# Minibinder design against a BrnT family toxin

The target is a BrnT family toxin from Pseudomonadota.

Target sequence: MQFEWDPSKALINMEKHGIDFEDAIYVFAAPTLEFPDTRKDYGETRIIALGILDGRVLVVVYTDRADVRRIISARKANDHEQRTYHAALARRSPPDC

Starting binder: MSDEELKKMFEESPAAFMQYLLDVAEKGAEEEVKKTGDEAALSIAGMYKSPEAQRALNILYEMMGKNFDD

Computed backbone of the complex, before any changes:
């Protein structure tokens, strides 16, 4: 999986939310809970991903273009989003080998 | 299931709500694949298109708050 982003949006995101896109992409190395972003028509499919990084739940918005994942925004999850993430993982516990 | 029942479910047990949301999304996607043969219905963008899945997803967004940044 290759990642990309607009450098200007990454700078704005760091200033607003304190999250570096270079770090945020590592949420995808662990289980994520993902939904389509239907808040408006963006002209592309955007996905809202809840994932965990360093014990902290993040909200990462992305869109996929072939085999490249474009990061649009990343921020810390609020309390409701954290509860949603952990509840979903409790449902999806994988069996042990 | 009604919007009011879904909101009550989320408040009482987020785990039960998430199980319901994921179940209806998966069932809708499986039915669409059987009907059309198009496995795109199993994608994140496609699996929430059923009316039941959309209703539950909208409730989730409402309960999570509306502070999503672009």
């Amino acid at each position: 999986m290759q990642f990309e982003w607009d450098p200007s949006k990454a700078l704005i995101n760091m200033e607003k939310h304190g999250i570096d896109f270079e770090d945020a992409i590592y949420v995808f190395a662990a289980p994520t809970l993902e939904f389509p972003d239907t808040r408006k028509d963006y002209g592309e499919t955007r996905i809202i991903a809840l994932g965990i990084l360093d014990g902290r739940v993040l909200v990462v918005v992305y869109t996929d273009r072939a085999d490249v994942r474009r990061i649009i925004s990343a921020r810390k999850a609020n309390d409701h989003e954290q509860r949603t993430y952990h509840a979903a993982l409790a449902r999806r516990s994988p069996p042990d080998c | 299931m009604s919007d009011e029942e879904l909101k009550k479910m989320f408040e009482e047990s987020p785990a039960a709500f998430m199980q319901y949301l994921l179940d209806v999304a998966e069932k809708g996607a499986e039915e669409e694949v059987k009907k059309t043969g198009d496995e795109a219905a199993l994608s994140i963008a496609g699996m929430y298109k059923s009316p039941e899945a959309q209703r539950a997803l909208n409730i989730l967004y409402e309960m999570m708050g509306k502070n999503f940044d672009d």

All structures and outcomes here are computed predictions, not laboratory measurements.

## 1. E26D/L57Q

E26D/L57Q is predicted to bind far more weakly than the starting design, which remains the current lead. Binder E26 forms a salt bridge with target R91, and L57 rests on target F35 and P36. The mutant cannot be placed reliably, so its contacts are unknown. A shorter acid may miss the arginine, and glutamine probably suits the nonpolar patch poorly.

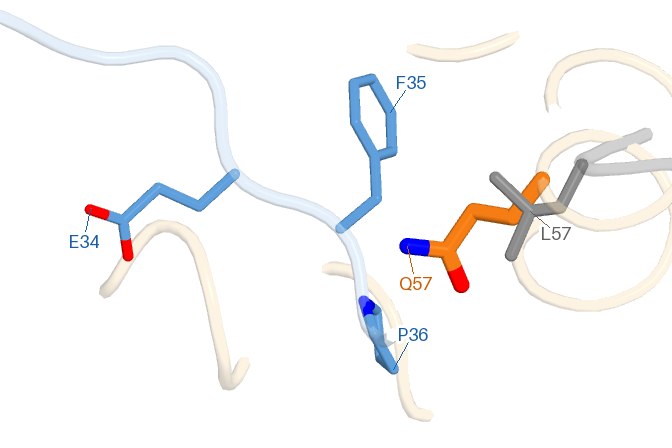
L57Q, with the old side chain in gray, the new one in orange, and target E34, F35 and P36 in blue. In every panel, a dashed line is a polar contact in that particular model; a bond that most other predictions lack is treated as absent in the text.

## 2. L21K/A45F

Predicted binding weakens with L21K/A45F, and the binder's position becomes uncertain. In the current lead, helix 2 residue L21 meets target F35, and loop residue A45 meets target T45. A charge beside the aromatic patch or a bulky ring in alanine's place could be responsible.

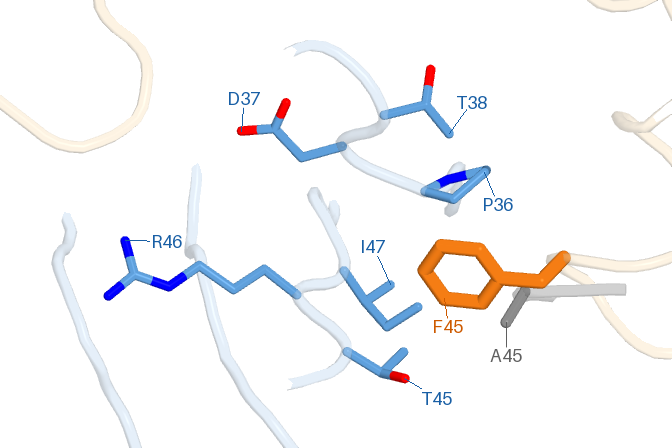
A45F beside target P36, T45 and I47.

## 3. Q19M/Y48Q

The Q19M/Y48Q mutant is expected to bind far more weakly. Binder Q19 lies against target R91, while Y48 covers target F35 and P36 and hydrogen-bonds to the E34 backbone. No dependable complex emerges, but glutamine is unlikely to replace tyrosine's broad ring surface.

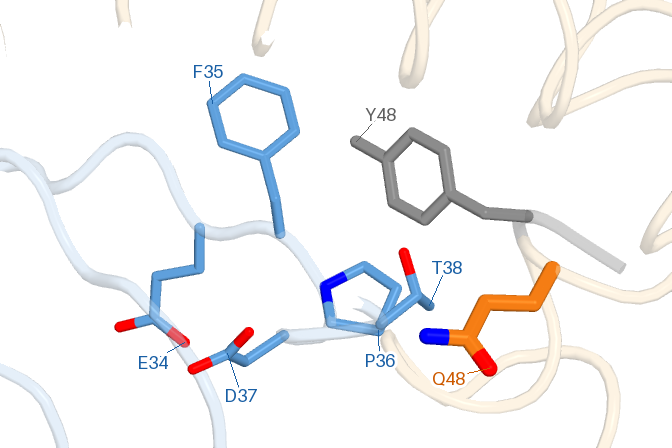
Y48Q, overlaid on the current lead's pose, near target E34, F35 and P36.

## 4. F10Y/L22F/E26H/I44W

F10Y/L22F/E26H/I44W leaves predicted binding about the same and is not kept. The new hydroxyl of binder Y10 allows hydrogen bonds to target T84 and the H80 backbone. W44 keeps isoleucine's partners, and binder Q54 and Y61 gain hydrogen bonds to target T38. However, positions 22 and 26 let go of target R91, and binder M18, L21 and Y48 leave target F35. Gains and losses may cancel.

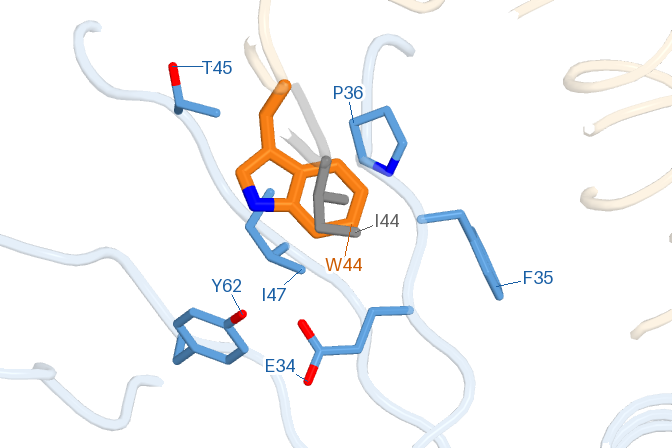
I44W among target E34, F35, P36 and I47.

## 5. N67H/D69N/D70I

With N67H/D69N/D70I, the binder is modelled to hold more weakly. In the current lead's tail, the N67 backbone bonds to target R75, D69 grazes target K16, H17 and S73, and D70 grazes target R46. Removing two acids near basic residues may hurt, though the mutant's placement is too uncertain to tell.

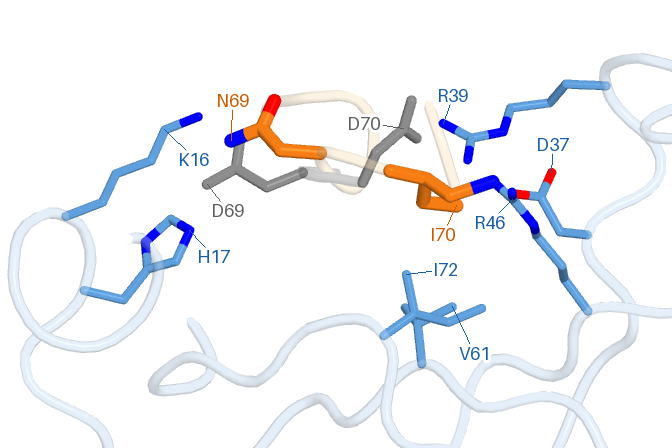
D70I and D69N near target K16, H17, R39 and R46.

## 6. I44L/Y48M/Q54T/D69N

Predicted affinity drops sharply for I44L/Y48M/Q54T/D69N, with no clear binding mode. Binder I44 and Y48 normally cover the target strand from E34 to P36, whereas Q54 and D69 make only glancing contact. Reshaping that cover is the likelier cause, but no swap is isolated.

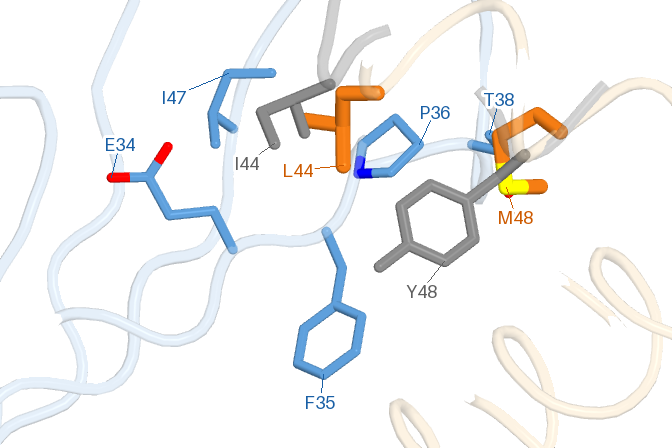
I44L and Y48M by target E34, F35, P36 and I47.

## 7. L22W/M64Q

L22W/M64Q is predicted to bind more weakly. Binder L22 leans on target R91, while M64 in helix 3 lies against target E81 and bonds through its backbone to N78. The new contacts are unresolved; tryptophan may be too large, or glutamine too polar.

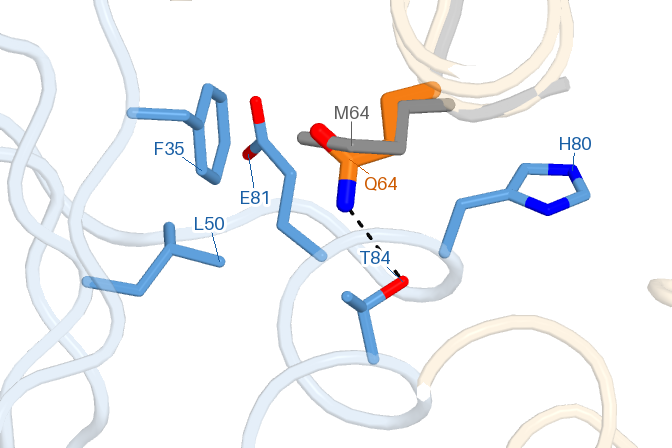
M64Q near target L50, H80, E81 and T84.

## 8. A15L/M18H/Y61F/D69H

Weaker binding is computed for A15L/M18H/Y61F/D69H, whose fit is uncertain. Binder A15 and D69 are peripheral, but M18 nestles among target L33, F35, T84 and A88, a largely nonpolar site that may disfavor histidine. Phenylalanine also lacks the hydroxyl with which binder Y61 can bond to the target's P36 backbone.

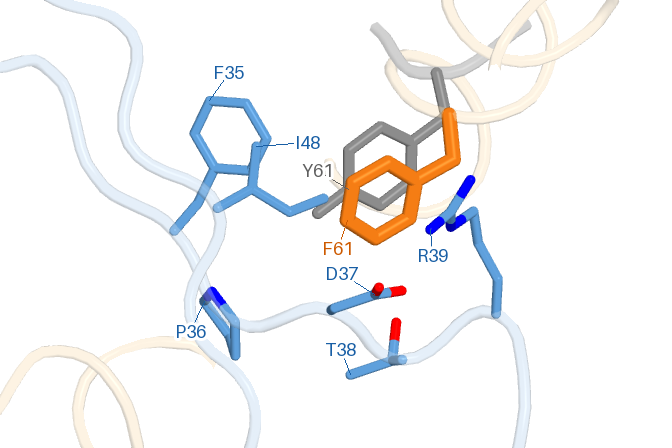
Y61F beside target F35, P36, R39 and I48.

## 9. I44V/Y48Q/L60K/Y61H

I44V/Y48Q/L60K/Y61H binds far more weakly in the prediction. Each replaced binder residue touches target F35 in the current lead. The mutant has no trustworthy placement, but smaller or more polar side chains plausibly dismantle the hydrophobic enclosure of that ring.

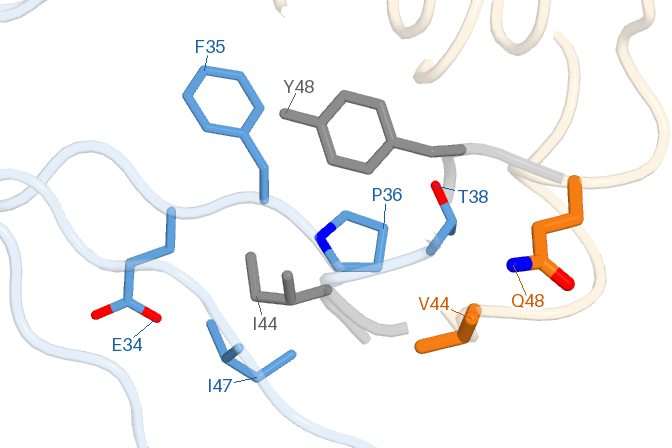
I44V and Y48Q, overlaid on the current lead's pose, with target F35, P36 and I47.

## 10. Q19N/K66G/N67D/F68Y

Q19N/K66G/N67D/F68Y is predicted to bind more tightly and becomes the current lead. Binder Y68 retains phenylalanine's contacts with target R39 and I48, reaches V59 and hydrogen-bonds to E81. N19 adds a hydrogen bond to target R91, D67 keeps the backbone bond to target R75, and G66 may help the tail turn.

Elsewhere, binder M64, D69 and D70 gain contacts with target T84, Y42 and R46, respectively, while binder L21 leaves target F35. No single swap can take the credit.

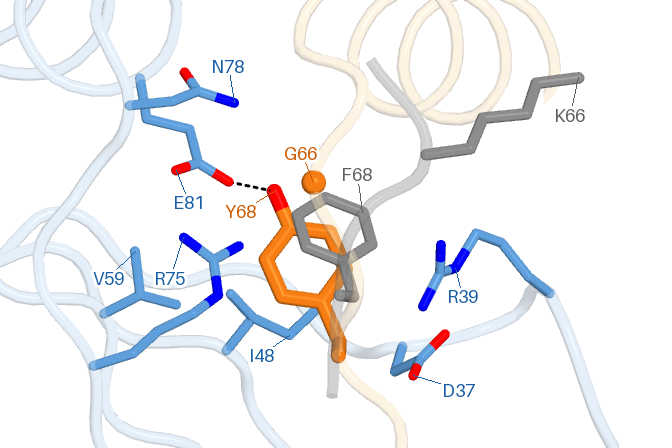
F68Y and K66G among target R39, I48, V59, R75 and E81.

## 11. F10Y/P14T

Predicted binding tightens with F10Y/P14T, and both swaps are carried forward. The old residues only skim a target helix. Now Y10 hydrogen-bonds to target T84 and the H80 backbone, and T14 settles against target R83 and A87. This apparently outweighs binder D70 losing its salt bridges to target K9 and R46 and its contact with I72.

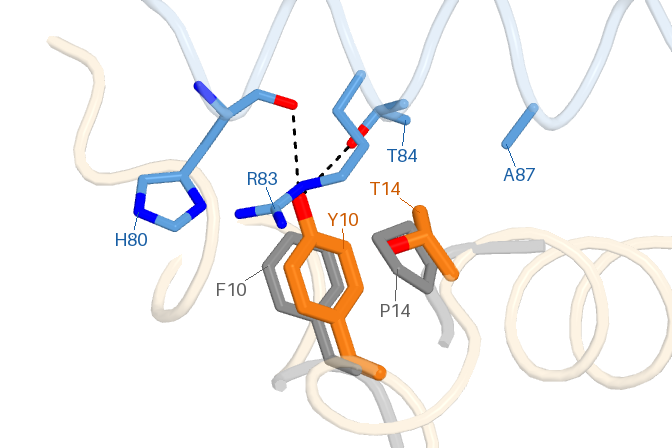
P14T and F10Y along target H80, R83, T84 and A87.

## 12. L22F/Q54K

The L22F/Q54K mutant is expected to bind more tightly and takes over as the current lead. Binder position 22 moves from target R91 to the nonpolar L33, F35 and A88, a natural setting for a ring. Position 54 has no lasting contact before or after, so F22 is the likelier contributor. The same swap finds no steady partner in mutant 4, suggesting that context matters.

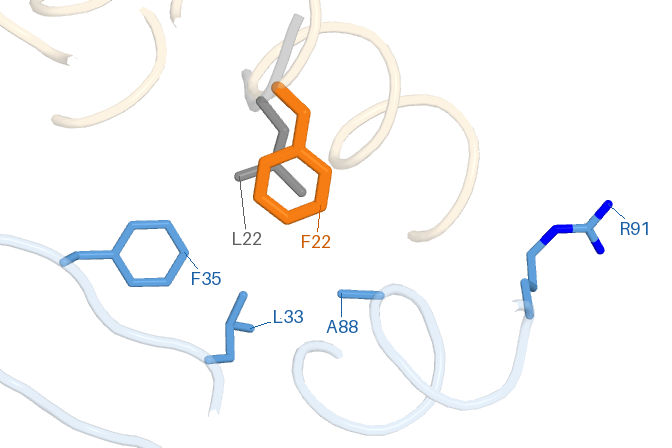
L22F near target L33, F35, A88 and R91.

## 13. T14S/A45S/Y68D

T14S/A45S/Y68D weakens predicted binding and is dropped. Binder D68 keeps only target R39, giving up tyrosine's contacts with I48, V59, V61 and E81. S14 loses threonine's hydrogen bond to target R83, and binder D69 loses its bond to target Y42. Position 45 stays marginal. The smaller side chains at 14 and 68 probably underfill their sites.

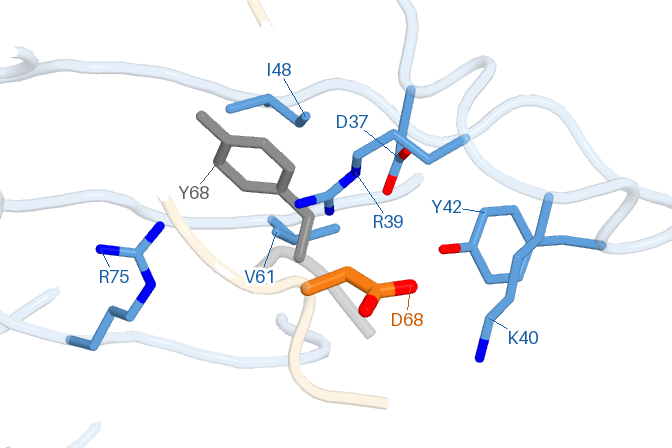
Y68D beside target D37, R39, I48 and V61.

## 14. M18L/D38S/A45N/G66E

M18L/D38S/A45N/G66E is modelled to bind more weakly than the current lead. Binder L18 touches target T84, A87 and A88 but misses L33 and F35, which unbranched methionine reaches. N45 gains contact with target T45, while S38 stays clear of the target. E66 remains peripheral, yet neighboring D67 loses its backbone bond to target R75, perhaps because the turn needs glycine's flexibility.

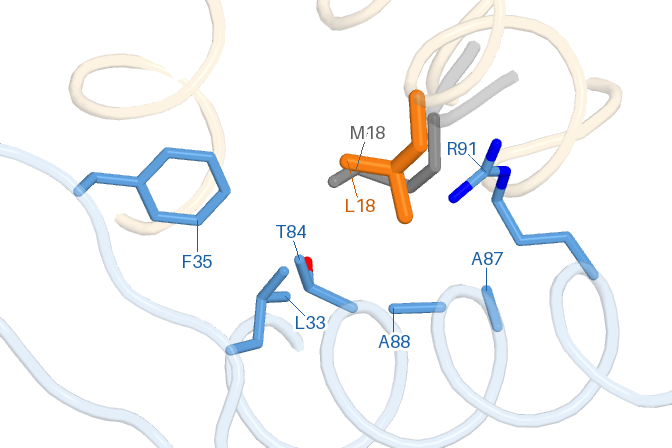
M18L among target L33, F35, T84 and A88.

## 15. Y10N/M64Q

Far weaker binding is predicted for Y10N/M64Q, with no reliable complex. Asparagine may be too short to reproduce binder Y10's bonds to target H80 and T84. Glutamine may fit against target E81 and T84 less well than methionine, consistent with mutant 7, although M64Q is never tried alone.

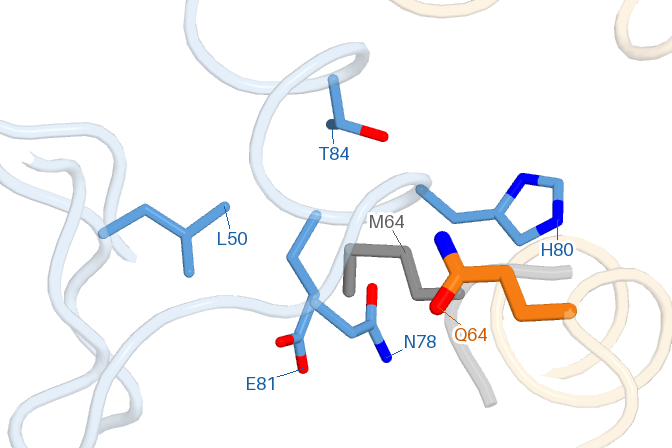
M64Q, overlaid on the current lead's pose, near target N78, E81 and T84.

## 16. E30R/I59V/D70Q

E30R/I59V/D70Q is predicted to bind more tightly and is kept. Binder D70 has a salt bridge to target K16 and a backbone bond to K9; Q70 instead hydrogen-bonds to target H17 and rests against it and S73. A neutral amide may suit that spot better. Positions 30 and 59 make no sustained target contact before or after, though indirect effects are possible.

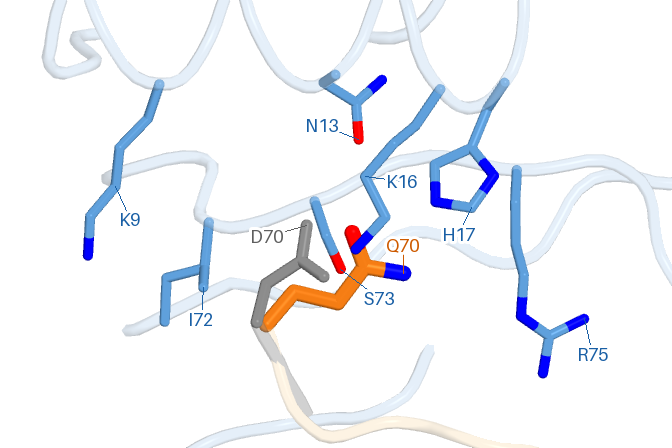
D70Q near target K9, K16, H17 and S73.

## Final design

Mutant 16 is the best overall, with a confidently modelled interface and far tighter predicted binding than the start. It carries F10Y/P14T/Q19N/L22F/E30R/Q54K/I59V/K66G/N67D/F68Y/D70Q.

Final binder: MSDEELKKMYEESTAAFMNYLFDVAEKGAREEVKKTGDEAALSIAGMYKSPEAKRALNVLYEMMGGDYDQ

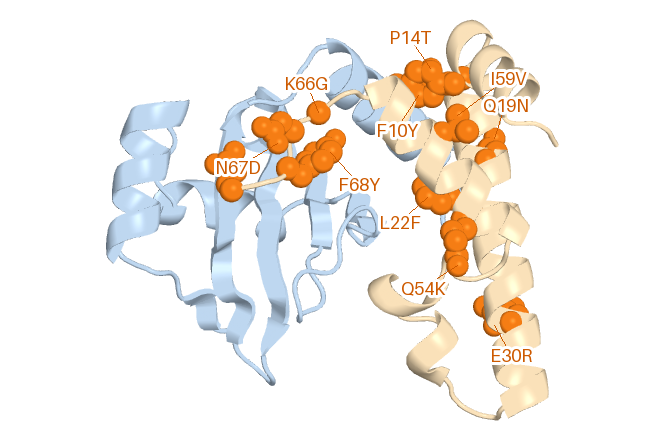
The final complex, with the target in pale blue, the binder in pale orange and side chains changed from the start as orange spheres.

## What the target wants

The predictions favor a hydrophobic cover over the target strand around F35 and P36, built from binder M18, L21, F22, I44, Y48, L57, L60 and Y61. Along the target helix from H80 to R91, they favor hydrogen-bonding side chains at binder Y10, T14 and N19, with methionine at 64. In the tail, they favor glycine at 66, a tyrosine at 68 that spans target I48 and E81, and glutamine at 70 against target H17.

Because every mutant combines swaps, these preferences are inferences. They argue against polar or charged replacements in the hydrophobic cover or at 64, and against shrinking positions 10, 14 or 68. Above all, avoid replacing binder Y48: every mutant that does so is predicted to bind far more weakly.